Reading a Mixed Polar Surface: An Antibody Against 4-Carboxymuconolactone Decarboxylase

The target is 4-carboxymuconolactone decarboxylase, a bacterial enzyme of aromatic compound breakdown. The chemical problem at this site is variety. Acidic and basic side chains lie close together, a run of asparagines and glycine offers polar groups and exposed backbone, and only a few greasy residues sit among them. A binder has to match charge with charge, satisfy the polar groups, and still bury some hydrophobic surface. All statements about binding here come from computer modelling; none has been tested at the bench.

Target sequence: MQDEQYQQGLSTRREVMGDAFVDRALAGTTPFTQPIQDHISRNAWGDVWQREGLDRKTRSLVTVAMLTALGKQHELKGHLRGALNNGATVQELQEVLLHAAVYCGIPASVDAFRTAAEVIDGA

Starting antibody, heavy and light variable chains: VH: QVQLVQSGAEVKKPGESLKISCKGSGYDFTNSHIGWVRQKPGKGLEWVGIINPLIGSTRYSPSFQGLVTFSADKSSSTAYLQWSSLQASDTAIYYCARGIFLGSNFVLDVWGQGTTVTVSS VL: QSVLTQPPSASGTPGQRVTISCSGGSSKTRIGNVNWYQQLPATAPKLLIYNANQRPSGVSDRFSGSKSGTSASLAISGLQSVDEADYFCAARYGNSVAVLFGGGTKLTVL

A model of the two together, with the target as the first chain:
Amino acid sequence: MQDEQYQQGLSTRREVMGDAFVDRALAGTTPFTQPIQDHISRNAWGDVWQREGLDRKTRSLVTVAMLTALGKQHELKGHLRGALNNGATVQELQEVLLHAAVYCGIPASVDAFRTAAEVIDGA
Amino acid sequence: QVQLVQSGAEVKKPGESLKISCKGSGYDFTNSHIGWVRQKPGKGLEWVGIINPLIGSTRYSPSFQGLVTFSADKSSSTAYLQWSSLQASDTAIYYCARGIFLGSNFVLDVWGQGTTVTVSS
Amino acid sequence: QSVLTQPPSASGTPGQRVTISCSGGSSKTRIGNVNWYQQLPATAPKLLIYNANQRPSGVSDRFSGSKSGTSASLAISGLQSVDEADYFCAARYGNSVAVLFGGGTKLTVL
């Protein structure tokens, strides 16, 4: 039984990341991975992403930049799709990744460009 | 100039399938969303849902979840709304509209002319 | 979810000013980002006002929008017979891409 914060978070996660993405994440959950999936829905999506200080597009662009810097390509791929769902343009994503090259390093940016190309060209 | 042109009127019987189209021109079809809006005879506007044509992501209004399917073909700049089994209550005009983000707002700035769907026995 | 409430009808005479209200029932309704759509008889809706008070290119400055608290208003000055139409407010629920429409206001020009 999941609380209201979890349910609200799951709804927001679906709105940003898409139903298919969330269905795959939940279907792939095991007893070992259940706690992190609960935490994601409750505390990222049900808490921080509920705040109105930044709109969802801006939150997505910031998230893309941070994941680029961290080199988390699997998570980055999902959030690139989320950014596009929230109204980011291909050109805005290019600008964020170019900006990251200056502050996070060219190799991190090149890896992120490669991941973004998969999302944009492979869709 | 940005334009959305929808397929022509449809007359169907309950239980039949239907796929209607919405073709965009005058802009990069993949740089914005397509929203679908229903208007039953004599009634107001109802949100059906949205598709991002670039990546195929969809989100349906709860009232329409499981009842309709959206799709898009990037190469032809066309979005589709589809029923697998029409009901008489599906009789309405269906609009597509381009959805864009202006600041923190989501706006339906260009509308198709509408496709009238009539479902009767 | 909350509902956007509009009066079902409004009327005025040519040259006068008419206002149409739109109120949200929930703090999550983004009434400050309300959009207004005009639907002329037997035609598709058209964007009239966005972000409460902004006019798209090509929309007459006779149309204006405002907001106060949980309410928004569309004003039409210099009323003309061609303004006879249905007017719908629309807003997002929270930050979602889901659109809430008001029930619409039928404007009659007498």

Residues are numbered sequentially along each chain, not by an antibody numbering scheme. In the starting model, heavy-chain Arg59 forms a salt bridge with target Asp19 and packs against target Arg14 and Glu15. Heavy-chain Leu54 and Ile55 cover target Leu84, heavy-chain Phe101 lies on target Asn86 and Gly87, and light-chain Asn95 rests on target Arg56. This is the first working design.

1. The first round makes one substitution, light-chain Asn95Ser, in the third light-chain loop (CDR-L3). The prediction hardly moves, and the working design stays as it is. Asn95 packs on target Arg56, whereas the smaller Ser95 keeps no lasting contact with the target. Elsewhere, light-chain Lys28 picks up a salt bridge with target Glu4. The lost packing was probably worth little, since serine is too short to replace it and the result is still level.

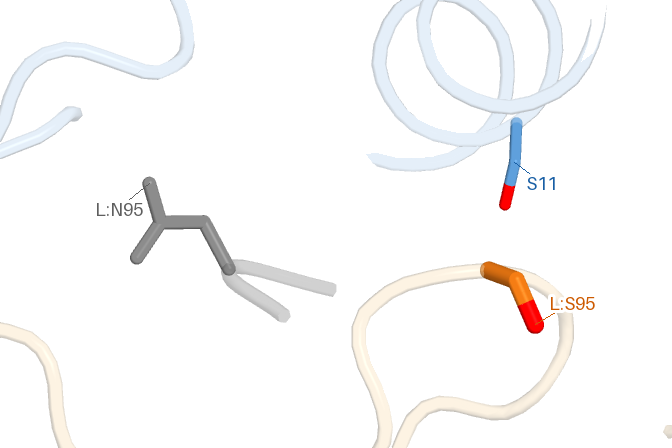
Light-chain Asn95Ser, with the old side chain in gray, the new one in orange and target Ser11 in blue. Only one of the repeated predictions is pictured each time, with dashes for its possible hydrogen bonds; the description keeps to bonds found in a majority of the models.

2. Next comes light-chain Ser96Asn, the neighboring position in CDR-L3. The modelled interface is about as good as before, so the working design is kept. Ser96 makes only slight contact with target Glu15 and Arg56. Asn96 reaches further, hydrogen-bonding to target Ser11, Thr12 and Arg56 and packing on Glu15. Meanwhile light-chain Asn95 gives up its packing on Arg56 and hydrogen-bonds to target Gln50 instead. The longer amide finds partners, but new polar contacts on an exposed surface may simply replace contacts with water.

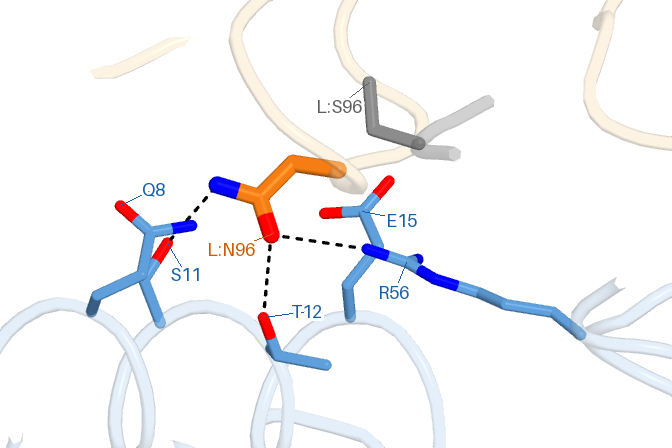
Light-chain Ser96Asn beside target Gln8, Ser11, Thr12, Glu15 and Arg56.

3. This round tries heavy-chain Gly103Gln, in the third heavy-chain loop (CDR-H3). Computed binding is essentially unchanged, and the working design stands. Gly103 sits at the margin of the interface, only grazing target Asp55, and Gln103 does no more. A larger polar side chain that finds no firm partner would be expected to add little.

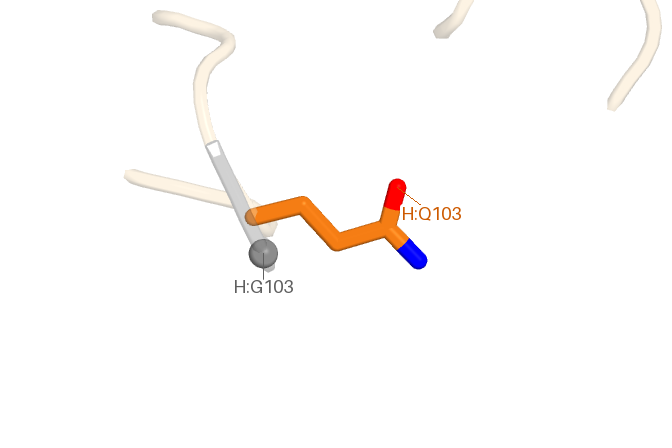
Heavy-chain Gly103Gln, with no target residue close enough to be drawn.

4. Two substitutions arrive together in the second heavy-chain loop (CDR-H2): Ile55Pro and Ser57Arg. The pair is a far poorer predicted binder, and it is set aside. In the working design, the backbone of Ile55 hydrogen-bonds to target Arg81 while its side chain packs on Arg81, Leu84 and Ala123; Ser57 hydrogen-bonds to target Asn85. For the variant, the model offers no placement reliable enough to read contacts from. One possible reason is that Arg57 adds positive charge to a surface that already holds target Arg14 and Arg81, but the pair cannot be split into separate effects.

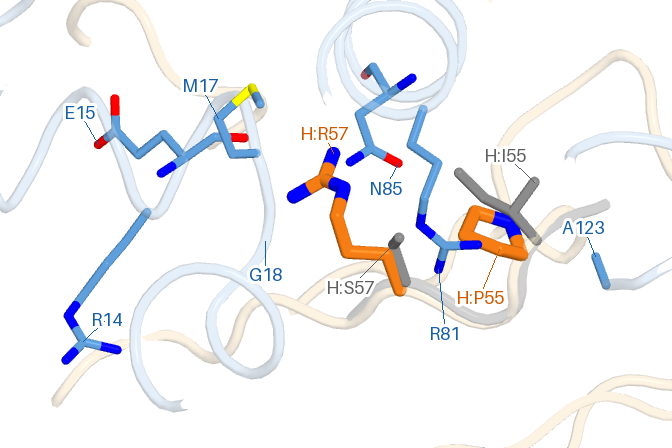
Heavy-chain Ile55Pro and Ser57Arg laid onto the earlier pose, near target Arg14, Glu15, Met17, Gly18, Arg81, Asn85 and Ala123.

5. Light-chain position 96 is revisited with Ser96Gly. The variant neither gains nor loses appreciably in the prediction, and the working design remains in place. With no side chain to offer, Gly96 hydrogen-bonds through its backbone to target Ser11 and Glu15, where Ser96 had only light contact. Heavy-chain Asn52 also gains a hydrogen bond to target Asn85, and light-chain Lys28 a salt bridge with target Glu4. Like the asparagine tried here earlier, glycine suggests that this position is tolerant.

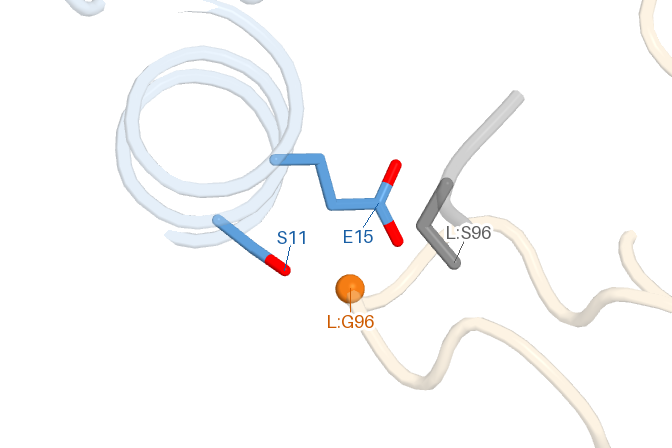
Light-chain Ser96Gly, with target Ser11 and Glu15 drawn.

6. This round pairs heavy-chain Ser57Asp, in CDR-H2, with light-chain Val97Arg, in CDR-L3. The modelled interface improves greatly, and both substitutions are carried forward. Asp57 keeps the hydrogen bond to target Asn85 that Ser57 had and also packs on it. Val97 made only marginal contact with Asn85; Arg97 hydrogen-bonds to Asn85 and packs on it, while its side chain reaches the backbone of target Glu15 and its own backbone bonds to Glu15 as well. A positive side chain plausibly suits the neighborhood of an acidic residue, though the pair was scored together and the credit cannot be divided.

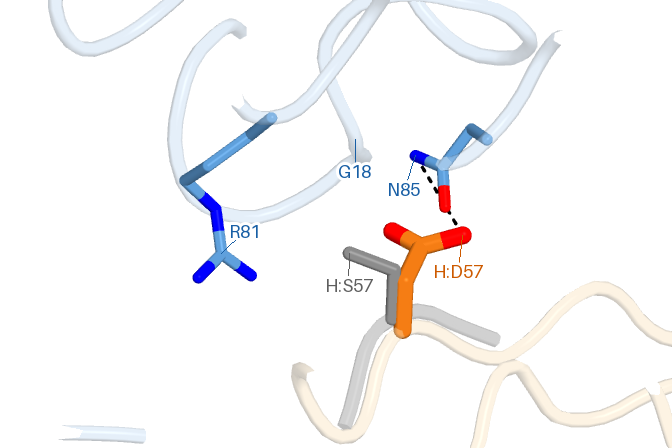
Heavy-chain Ser57Asp, with target Gly18, Arg81 and Asn85.

7. Onto this new working design go heavy-chain Leu54Ile, in CDR-H2, and light-chain Ser96Thr, in CDR-L3. Together they come out ahead in the prediction, by a plain margin, and both are kept. Leu54 packs on target Leu84; Ile54 holds that contact and adds target Ile120. Thr96 still packs on target Glu15 but loses the hydrogen bond that Ser96 made there. Two other contacts disappear: heavy-chain Ile55 on Leu84, and the light-chain Asn95 backbone hydrogen bond to Arg56. The wider hydrophobic contact of Ile54 may outweigh these losses, but the two changes are not separated.

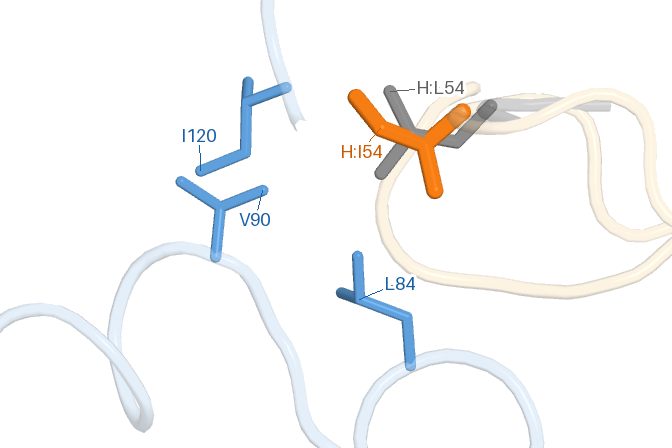
Heavy-chain Leu54Ile against target Leu84, Val90 and Ile120.

8. A single substitution follows, heavy-chain Asn52Gln in CDR-H2. It is a better predicted binder, and Gln52 joins the working design. The contacts alone would not have foretold this. Asn52 hydrogen-bonds to the backbone of target Leu84 and to target Asn85; Gln52 gives up both and packs on Leu84 instead. Heavy-chain His33 also loses a hydrogen bond to the Leu84 backbone, and heavy-chain Arg59 its packing on target Glu15. The longer side chain may cover Leu84 better, but the listed contacts do not fully explain the gain.

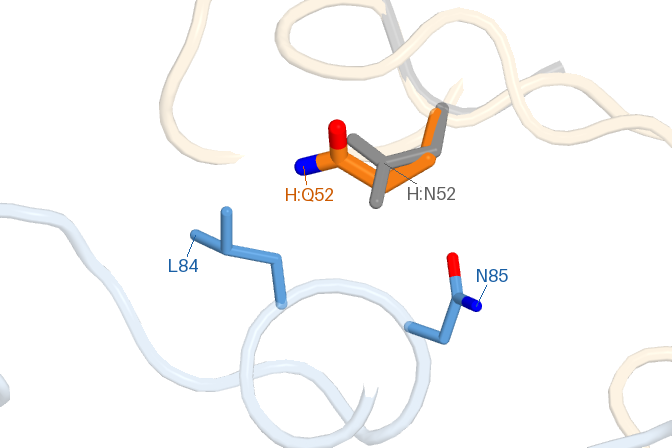
Heavy-chain Asn52Gln at target Leu84 and Asn85.

9. Two heavy-chain substitutions are tested here: Asn31Ser, in the first loop (CDR-H1), and Ser104Lys, in CDR-H3. Computed binding goes down, and the working design is retained. Asn31 packs on target Thr89 and hydrogen-bonds to the Val90 backbone and to Gln91; Ser31 keeps only the packing. Lys104, by contrast, gains a salt bridge with target Glu52 and a hydrogen bond to its backbone, where Ser104 had just a slight contact with target Asp55. Heavy-chain Arg59 also makes new contacts with target Arg14. Serine's shorter reach may cost more than the lysine's new charge pair returns.

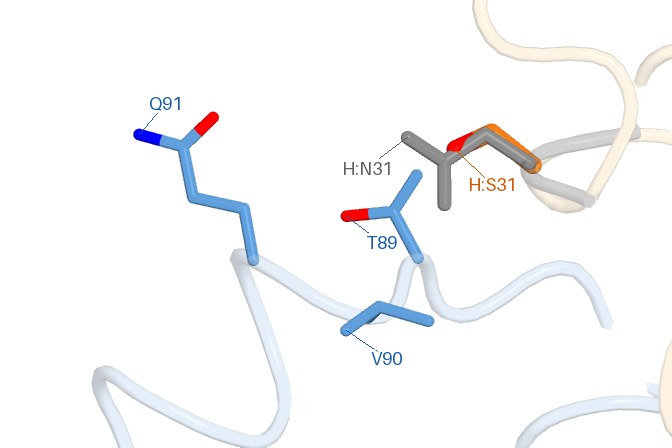
Heavy-chain Asn31Ser, facing target Thr89, Val90 and Gln91.

10. Heavy-chain Ile55Tyr, in CDR-H2, is combined with light-chain Arg30Asp, in the first light-chain loop (CDR-L1). The modelled interface deteriorates sharply, so neither change is adopted. Tyr55 actually makes more contacts than Ile55, which packs on target Arg81: it adds packing on Leu84 and hydrogen bonds to Asn85 and the Arg81 backbone. Arg30, however, forms a salt bridge with target Glu52, and Asp30 has no lasting contact. Replacing a positive charge with a negative one opposite an acidic residue is a likely part of the loss, though Tyr55 may share in it.

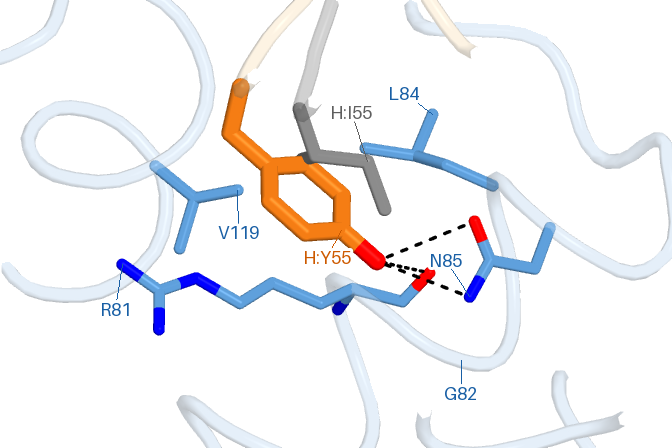
Heavy-chain Ile55Tyr, with target Arg81, Gly82, Leu84, Asn85 and Val119.

11. This round joins heavy-chain His33Tyr, in CDR-H1, to light-chain Arg97Gly, in CDR-L3. The pair falls far behind in the prediction, and the working design is unchanged. Tyr33 looks productive: where His33 packs on target Asn85, it packs on Asn85 and Gly87 and hydrogen-bonds to the backbone of Leu84, Asn85, Asn86 and Gly87. Gly97 gives up the salt bridge with target Glu15 and the contacts with Asn85, leaving only a faint touch on Glu15. Heavy-chain Arg59 loses its own salt bridge with Glu15 too. Loss of the positive charge at position 97 is the likelier cause, but Tyr33 is not cleared.

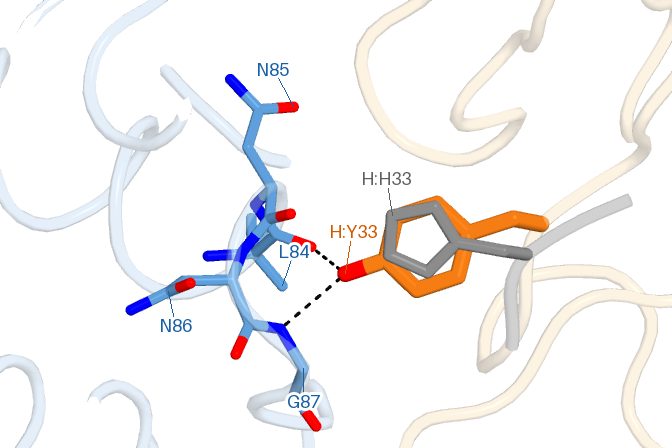
Heavy-chain His33Tyr over target Leu84, Asn85, Asn86 and Gly87.

12. Heavy-chain Asn31Phe, in CDR-H1, and Ile55Glu, in CDR-H2, are introduced together. This is a much poorer predicted binder, and both are dropped. Phe31 trades the polar contacts of Asn31 with target Val90 and Gln91 for packing on Leu84, Val90, Ile120 and Ala123. Around it, heavy-chain Gln52 and Ile54 lose their packing on Leu84, and Ile54 its packing on Ile120. Glu55 packs on target Arg81, as Ile55 does. A bulky aromatic group may be displacing hydrophobic contacts already in place, although Glu55 could also contribute to the loss.

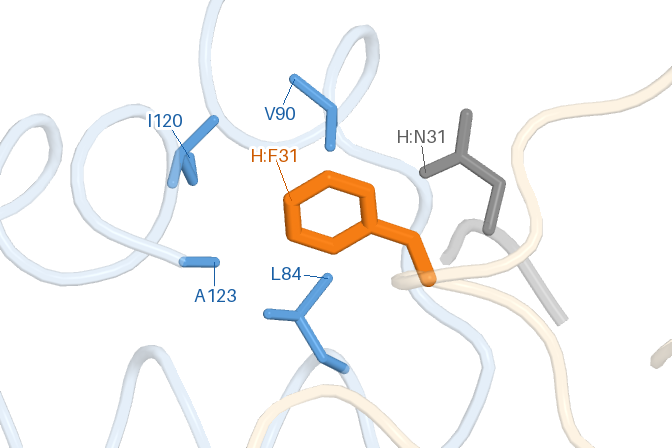
Heavy-chain Asn31Phe among target Leu84, Val90, Ile120 and Ala123.

13. Heavy-chain Asp57Tyr, in CDR-H2, is paired with light-chain Asn95Thr, in CDR-L3. Computed binding drops a long way, and the working design holds. Asp57 hydrogen-bonds to target Asn85 and packs on it; Tyr57 packs on Asn85 and Gly18 without the hydrogen bond. Light-chain Arg97 loses its hydrogen bond to Asn85 as well. Thr95 keeps the packing on target Arg56 and adds hydrogen bonds to it, but light-chain Arg92 now lies near that same positive residue. Removing the small acidic group at 57 is a reasonable suspect, not a proven one.

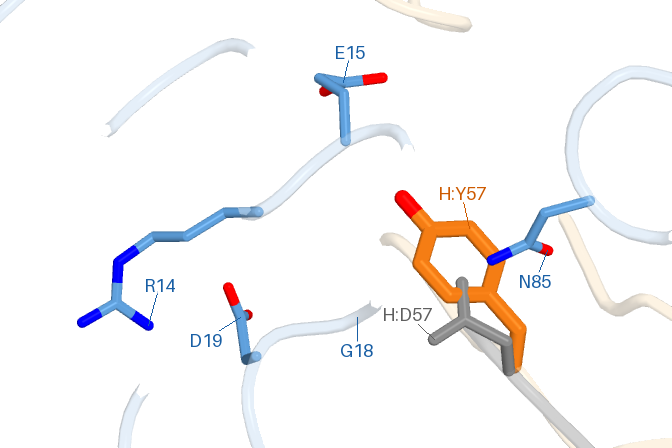
Heavy-chain Asp57Tyr near target Arg14, Glu15, Gly18, Asp19 and Asn85.

14. The heavy chain receives Asn31Arg, in CDR-H1, and Phe101Tyr, in CDR-H3. The variant comes out far behind in the prediction, and the working design is left as it was. Arg31 scarcely meets target Thr89 and loses the hydrogen bonds that Asn31 makes to the Val90 backbone and Gln91. Tyr101 retains the packing of Phe101 on target Asn86 and Gly87 and adds a hydrogen bond to the Asn85 backbone. The loss of Asn31's polar contacts fits the result better than anything seen at Tyr101, but the two were not tested apart.

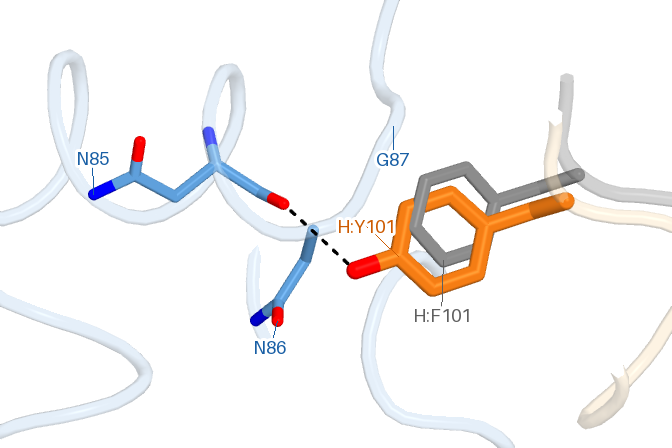
Heavy-chain Phe101Tyr at target Asn85, Asn86 and Gly87.

The best design overall is therefore the one reached with Asn52Gln. It differs from the start by heavy-chain Asn52Gln, Leu54Ile and Ser57Asp and light-chain Ser96Thr and Val97Arg, and it is predicted to bind far better than the starting antibody.

Final design, heavy and light variable chains: VH: QVQLVQSGAEVKKPGESLKISCKGSGYDFTNSHIGWVRQKPGKGLEWVGIIQPIIGDTRYSPSFQGLVTFSADKSSSTAYLQWSSLQASDTAIYYCARGIFLGSNFVLDVWGQGTTVTVSS VL: QSVLTQPPSASGTPGQRVTISCSGGSSKTRIGNVNWYQQLPATAPKLLIYNANQRPSGVSDRFSGSKSGTSASLAISGLQSVDEADYFCAARYGNTRAVLFGGGTKLTVL

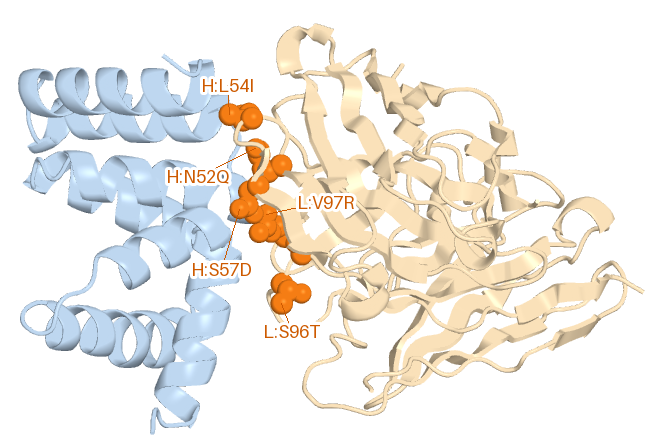
The whole final complex, target in pale blue and binder in pale orange, with side chains that differ from the start shown as orange spheres.

What does this target want from a binder? The predictions favor positive light-chain residues facing its acids: Arg97 at target Glu15 and Arg30 at target Glu52. Both substitutions that removed these charges were in pairs that fell far behind. Heavy-chain Arg59, never varied, bridges target Glu15 and Asp19 in the final model and seems worth keeping.

On the heavy chain, the predictions favor a compact polar residue at 31, where Asn holds target Thr89, Val90 and Gln91; Ser, Phe and Arg all appeared in losing pairs. At 57 they favor small, acidic Asp beside target Asn85 over Arg or Tyr. Ile54 supplies hydrophobic contact with target Leu84 and Ile120, and Gln52, the one gain isolated by a single substitution, does better than Asn. At 55, Ile is the safest choice, since Pro, Tyr and Glu each came with a large loss. His33 and Phe101 are best left alone for now, because their tyrosine replacements made good contacts but were never tried by themselves.

Light-chain 95 and 96 and heavy-chain 103 look forgiving, as single changes there in the starting design made little difference. What the predictions advise against is reversing or deleting a matched charge, placing bulk at heavy-chain 31 or 57, and judging a substitution by its number of contacts alone.